Researcher: The site on the response regulator of citrate/malate metabolism from Lacticaseibacillus paracasei mixes greasy helix and strand side chains with an aspartate and polar loops. How does a nanobody cover the greasy part without leaving polar groups buried and unpaired?

The target sequence is: MTNILIVEDDPMVQFIHRNYLEKIGTFDTIYSSETIAEAKKLLSSRSIQLVLLDIRLKDGNGIDFLTDLRRTKQTVDVILITAANEVNIVNVDVS

The starting nanobody is: QVQLVESGGGLVQPGRSLRLSCAASGYTSSSVIMAWYRQAPGKQRELVASILSSGNTNYADSVKGRFTISRDNGKNTVYLQMNSLKPEDTAVYYCNVFLSDYWGQGTQVTVSS

Modeller: We can follow that through swaps in the nanobody, comparing each variant with the template, the best design so far. Every structure and every effect on binding here comes from computation, with no experiment behind it. Numbering runs sequentially along each chain rather than by an antibody scheme.

Researcher: What happens with S54->T + F98->M, in CDR2 and CDR3?

Modeller: The variant ranks worse. In the template, binder F98 rests against target I24, F27 and I79, while binder S54 only grazes target D77. The variant has no reliable pose. A flexible methionine may fill that hydrophobic patch less well than a ring, but the two swaps cannot be separated.

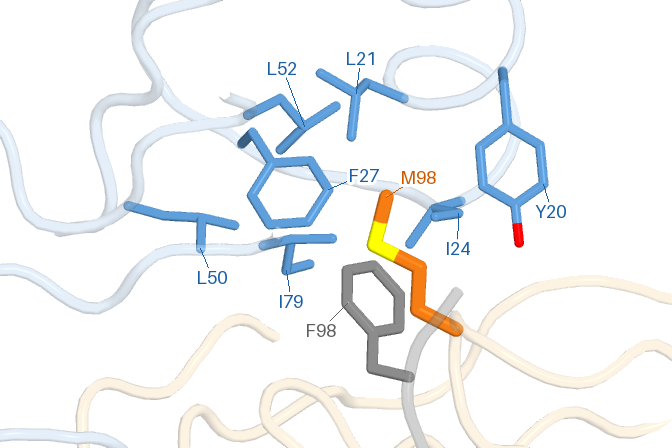
Binder F98->M near target I24, F27 and I79, with the old side chain gray, the new one orange and target residues blue. Only one of the repeated predictions is pictured each time, with dashes for its possible hydrogen bonds; the description keeps to bonds found in a majority of the models.

Researcher: And L52->G + L99->F, in the same loops?

Modeller: Predicted affinity increases, and this becomes the template. Binder L99 touches target Y20, L52 and I79; phenylalanine keeps those and adds H17, I81 and I89. At binder position 52, glycine gives up leucine's packing on target Q49 and D77, barely reaching the latter.

The pose shifts too. Binder S54 now packs against target T75 and hydrogen-bonds to D77, while binder N56 loses its bonds to target M1 and T2. Plausibly the ring covers more hydrophobic surface while glycine lets CDR2 settle differently, though neither swap can take the credit alone.

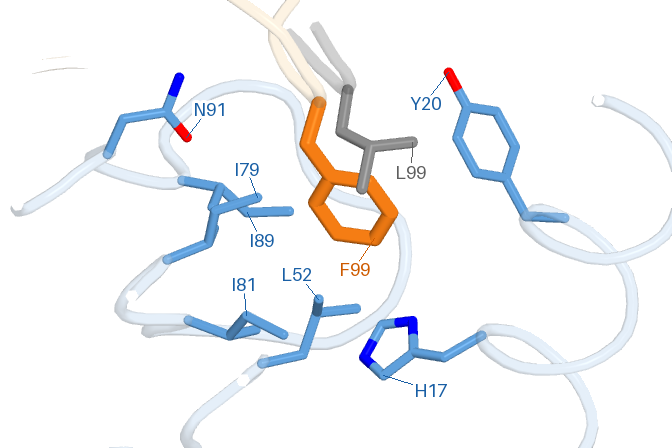
Binder L99->F among target H17, Y20, L52, I79, I81 and I89.

Researcher: What about G52->R in CDR2?

Modeller: It underperforms badly in silico. Binder G52 sits at the edge of target D77, so a salt bridge might seem available, yet no dependable pose emerges. Leucine fits here in the starting arrangement, but the shifted one may leave little room for a side chain.

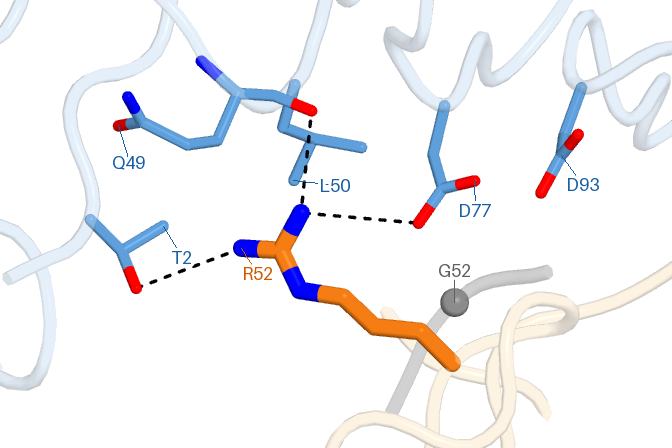
Binder G52->R near target Q49, L50 and D77.

Researcher: How does S54->L + F99->L fare?

Modeller: Far worse in the ranking, with no settled pose. Binder S54 hydrogen-bonds to target D77 and the backbone of Q74, and leucine has no hydroxyl to offer. Binder position 99 also loses the ring that spans target H17 to I89. Leucine serves there in the starting design, so I suspect the serine loss, without being able to isolate it.

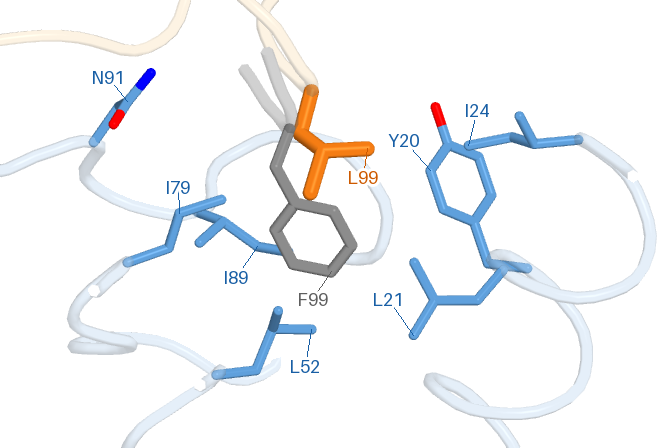
Binder F99->L near target Y20, L52, I79 and I89.

Researcher: What does D101->Y do, further along CDR3?

Modeller: It is predicted to be very harmful. Binder D101 has no lasting contact with the target, yet with tyrosine the complex cannot be placed confidently. The contacts don't explain this; perhaps the aspartate supports the loop's shape.

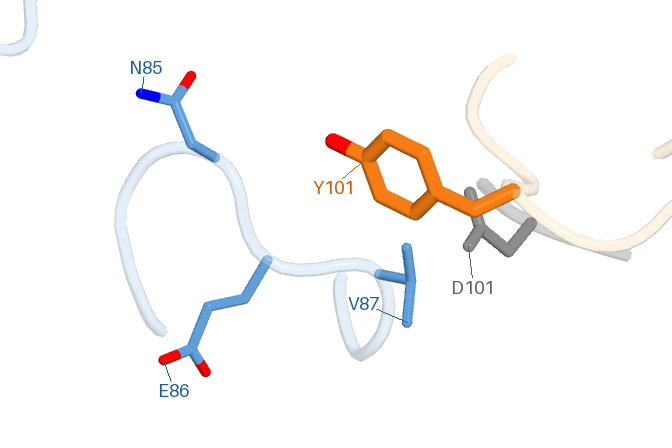
Binder D101->Y near target N85, E86 and V87, with the variant laid onto the template's pose.

Researcher: Suppose the swaps are G52->H + D101->S?

Modeller: Predicted affinity decreases sharply, and the pose is uncertain. Histidine adds bulk where binder G52 skims target D77, and serine removes the charge of binder D101, which lies outside the steady interface. Both positions also suffer when changed singly to other residues, so either could be responsible.

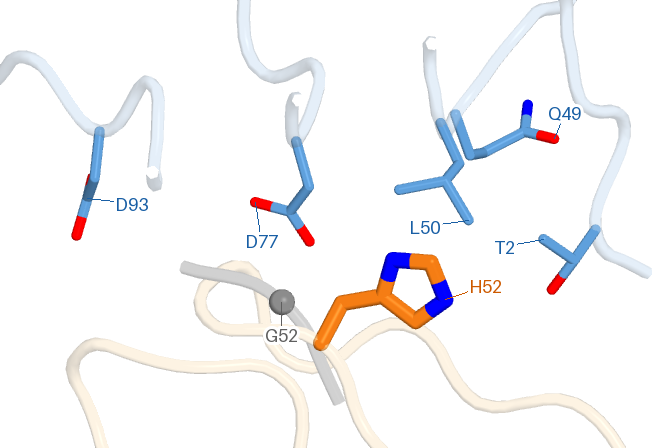
Binder G52->H near target Q49, L50 and D77.

Researcher: And N56->Y + D101->T, in CDR2 and CDR3?

Modeller: That pair ranks far worse and yields no trustworthy pose. The small amide of binder N56 hydrogen-bonds to target D77 and the backbones of Q49 and T75, a network that a long aromatic side chain is unlikely to reproduce. Binder D101 is replaced as well, however, so the cause stays open.

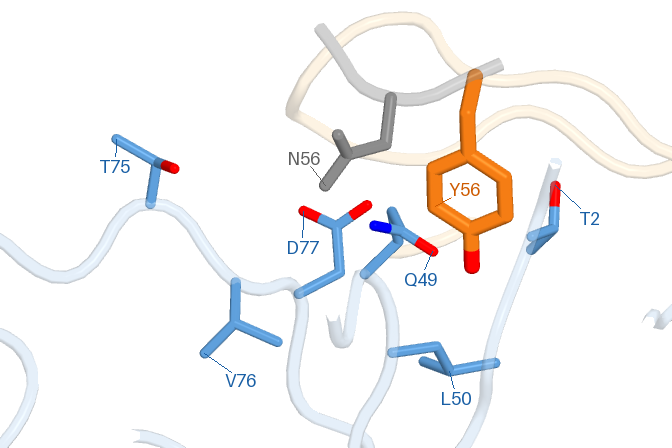
Binder N56->Y near target Q49, T75 and D77.

Researcher: What comes of F98->S in CDR3?

Modeller: A large decrease in predicted affinity. Binder F98 lies against target L21, I24, F27 and I79, a hydrophobic patch joining helix, loop and strand. Serine is too short and polar to cover it, which probably explains why no convincing pose remains.

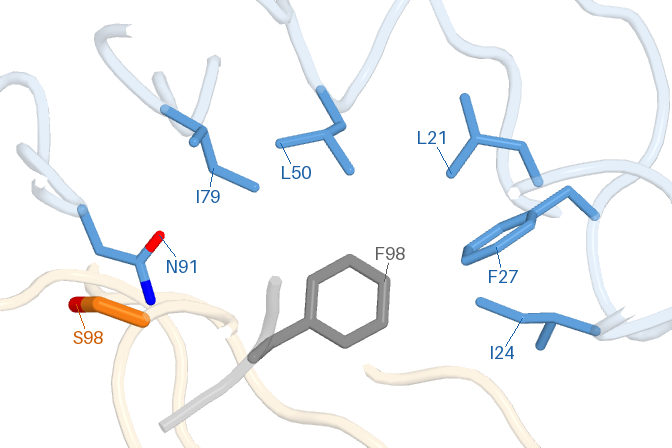
Binder F98->S near target L21, I24, F27 and I79, with the variant laid onto the template's pose.

Researcher: How about S54->K in CDR2?

Modeller: Lysine underperforms by a wide margin in silico, leaving the pose unresolved. Binder S54 nestles against target T75 and bonds to D77 through both backbone and side chain. Lysine complements the aspartate's charge, but its amine sits far from the backbone. I infer that a short hydrogen-bonding group matters more here than opposite charge.

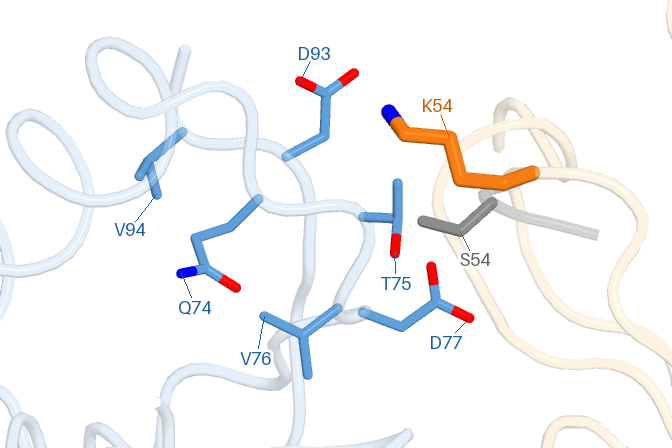
Binder S54->K near target Q74, T75 and D77.

Researcher: And next door, S53->R?

Modeller: This is predicted to be strongly harmful. Binder S53 bonds to target D77 through its backbone, which arginine could in principle also do, but the variant finds no firm pose. Its bulk may keep the loop from approaching closely enough.

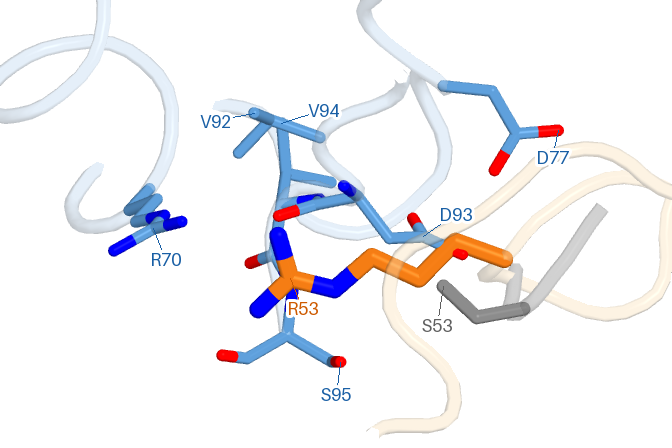
Binder S53->R near target R70, D77 and D93, with the variant laid onto the template's pose.

Researcher: Back in CDR3, what about S100->Y?

Modeller: It ranks much worse. Binder S100 only brushes target I89, and although tyrosine might be expected to extend that contact, the pose becomes unreliable. So slight a contact explains little; the ring could crowd the interface or disturb the loop.

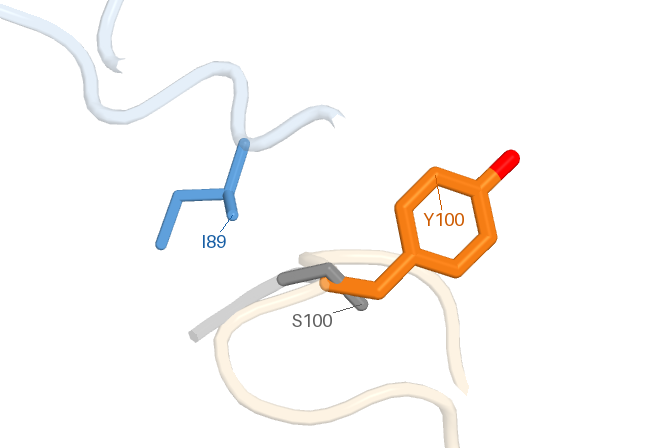
Binder S100->Y beside target I89.

Researcher: What is the effect of G52->P?

Modeller: Predicted affinity decreases steeply, with no credible pose. Proline restricts the backbone and removes its NH, right where binder G52 leads into the serines that hold target D77. Taken with arginine and histidine, it suggests that this pose needs the space or flexibility of glycine.

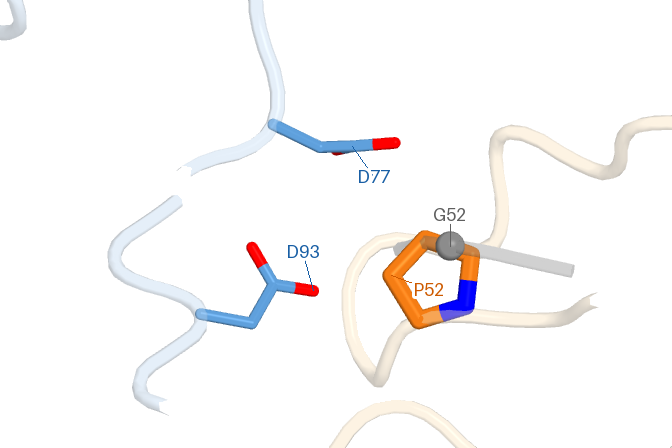
Binder G52->P near target D77 and D93.

Researcher: In CDR1, what does S31->F do?

Modeller: It outperforms the template in silico and replaces it. Binder S31 lightly touches target N91, V92 and D93, and phenylalanine only grazes N91, so the ring itself adds little contact. Its neighbour, binder V32, gains packing on target D77 and a backbone hydrogen bond to N91, while binder F98 loses touch with target I79. The benefit seems indirect, perhaps through how CDR1 sits.

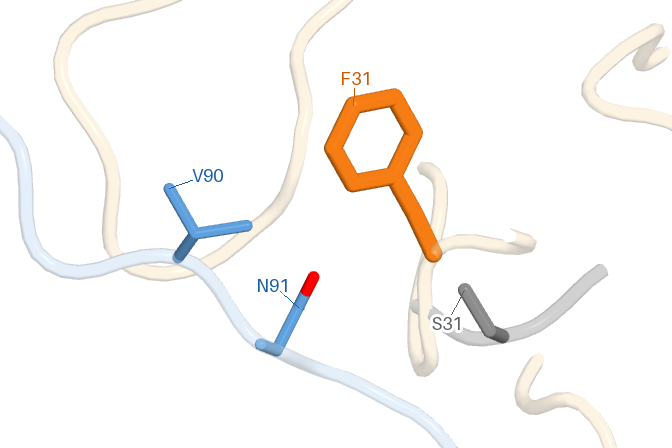
Binder S31->F near target V90 and N91, with the old binder laid onto the new pose.

Researcher: And Y27->F + V32->H, both in CDR1?

Modeller: Together they are predicted to be harmless, ranking about level, so the template stays. Binder Y27 has only faint contact with target V90 and V92, and phenylalanine has none that persists. Binder V32 packs on target D77, V78, I79, N91 and V92; histidine keeps just N91, bonding to its backbone. Binder F98 regains target I79, so gains and losses may cancel.

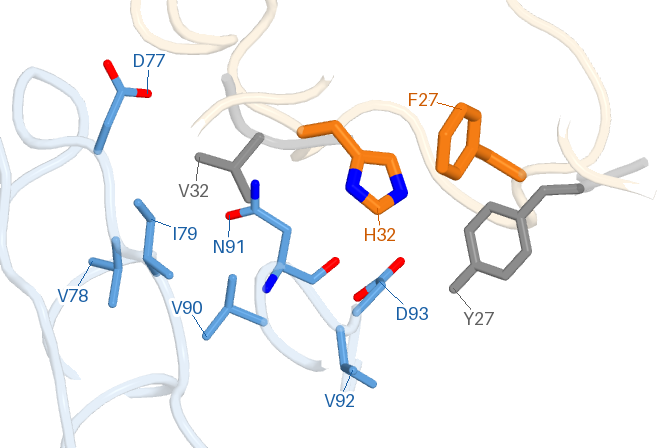
Binder Y27->F + V32->H, with target D77, V78, I79, N91 and V92.

Researcher: What about N56->Y + F99->D?

Modeller: The variant ranks far worse and has no clear pose. Aspartate puts a charge where binder F99 meets target H17, Y20, L52 and I81, a largely hydrophobic surface where shedding water would be costly. Tyrosine also replaces the binder N56 amide that bonds to target Q49, T75 and D77. Either could account for the loss.

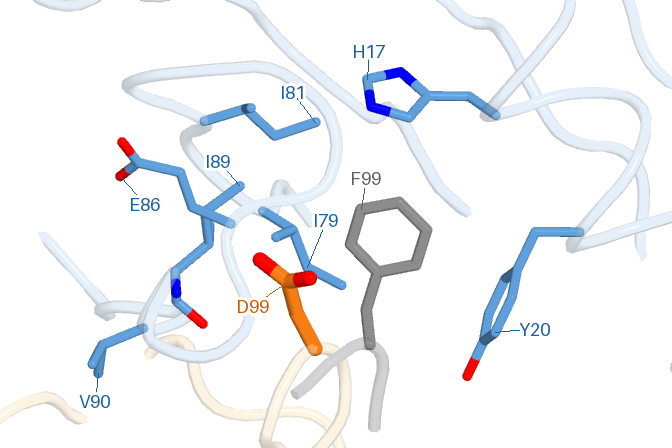
Binder F99->D near target H17, Y20, I79 and I81, with the variant laid onto the template's pose.

Researcher: How does V32->L fare in CDR1?

Modeller: It is predicted to be very harmful, and no pose is well supported. Binder V32 fits between target D77, V78 and I79 on one side and N91 and V92 on the other. Size alone is an unlikely reason, since histidine is tolerated in the paired variant. Leucine's shape may fit poorly, with no polar group to compensate.

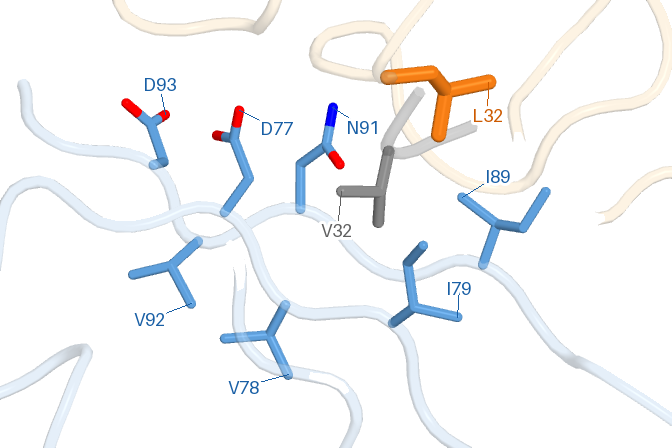
Binder V32->L near target D77, V78, I79, N91 and V92.

Researcher: And F98->I in CDR3?

Modeller: Isoleucine underperforms heavily in silico. Binder F98 covers target L21, I24 and F27 and makes a backbone hydrogen bond to N91; isoleucine reaches only Y20 and I24. The pose shifts, bringing binder F31 onto target D77, binder I33 onto target F27 and binder S50 into a bond with the target's I24 backbone. Binder V32, though, loses its hold on target D77 and N91. Being hydrophobic is apparently insufficient, and the flat ring may set how the nanobody sits.

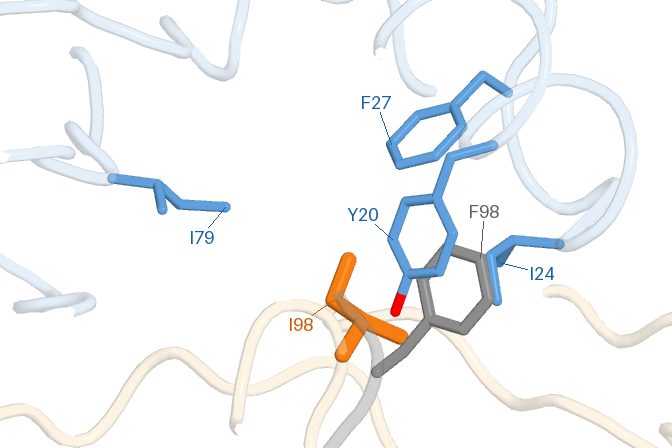
Binder F98->I near target Y20, I24, F27 and I79, with the old binder laid onto the new pose.

Researcher: What does I33->V do in CDR1?

Modeller: Predicted affinity increases, making this the template. Binder I33 leans on target L50, whereas valine packs on I79 and forms a backbone hydrogen bond to N91. Binder F98 takes over the contact with target L50, and the backbone of binder T57 bonds to target T2. Removing one carbon probably lets the surfaces nest more closely.

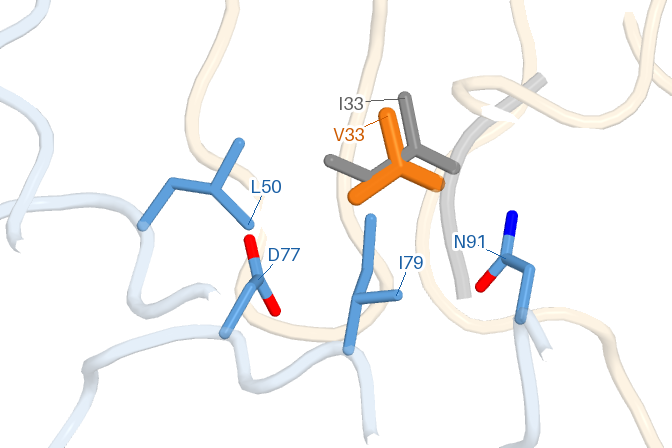
Binder I33->V near target L50, D77, I79 and N91.

Researcher: Which design comes out best overall?

Modeller: That one, carrying S31->F + I33->V + L52->G + L99->F. It ranks far better than the start, and its predicted interface is confident.

Its sequence is: QVQLVESGGGLVQPGRSLRLSCAASGYTSSFVVMAWYRQAPGKQRELVASIGSSGNTNYADSVKGRFTISRDNGKNTVYLQMNSLKPEDTAVYYCNVFFSDYWGQGTQVTVSS

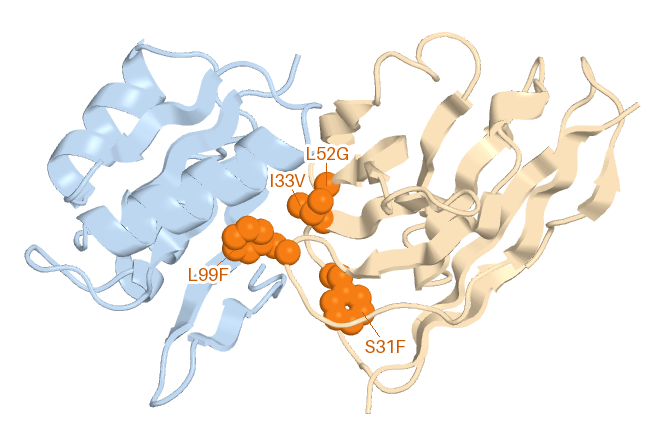
The whole final complex, with the target pale blue, the binder pale orange and side chains that differ from the start as orange spheres.

Researcher: So what does this target want from a binder?

Modeller: The predictions favor aromatic cover for its hydrophobic face. Binder F98 lies on target L21, I24, F27 and L50, and binder F99 on target H17, Y20, L21, L52 and I89. Framework L47 borders this area at target I24 and T26.

Around target D77 they favor short polar side chains, with binder S53, S54 and N56 supplying hydrogen bonds and G52 beside them. Binder T57 and N58 extend the network to target T2. In CDR1, compact valines at binder 32 and 33 suit the surface around target D77, I79 and N91, while F31 seems to help indirectly.

They disfavor long basic side chains at binder 52 to 54 despite the nearby aspartate, proline at 52, leucine at 32 and loss of the ring at 98. Binder S100 and D101 are also best kept, since tyrosine at either is predicted to be costly even though they make little or no contact with the target.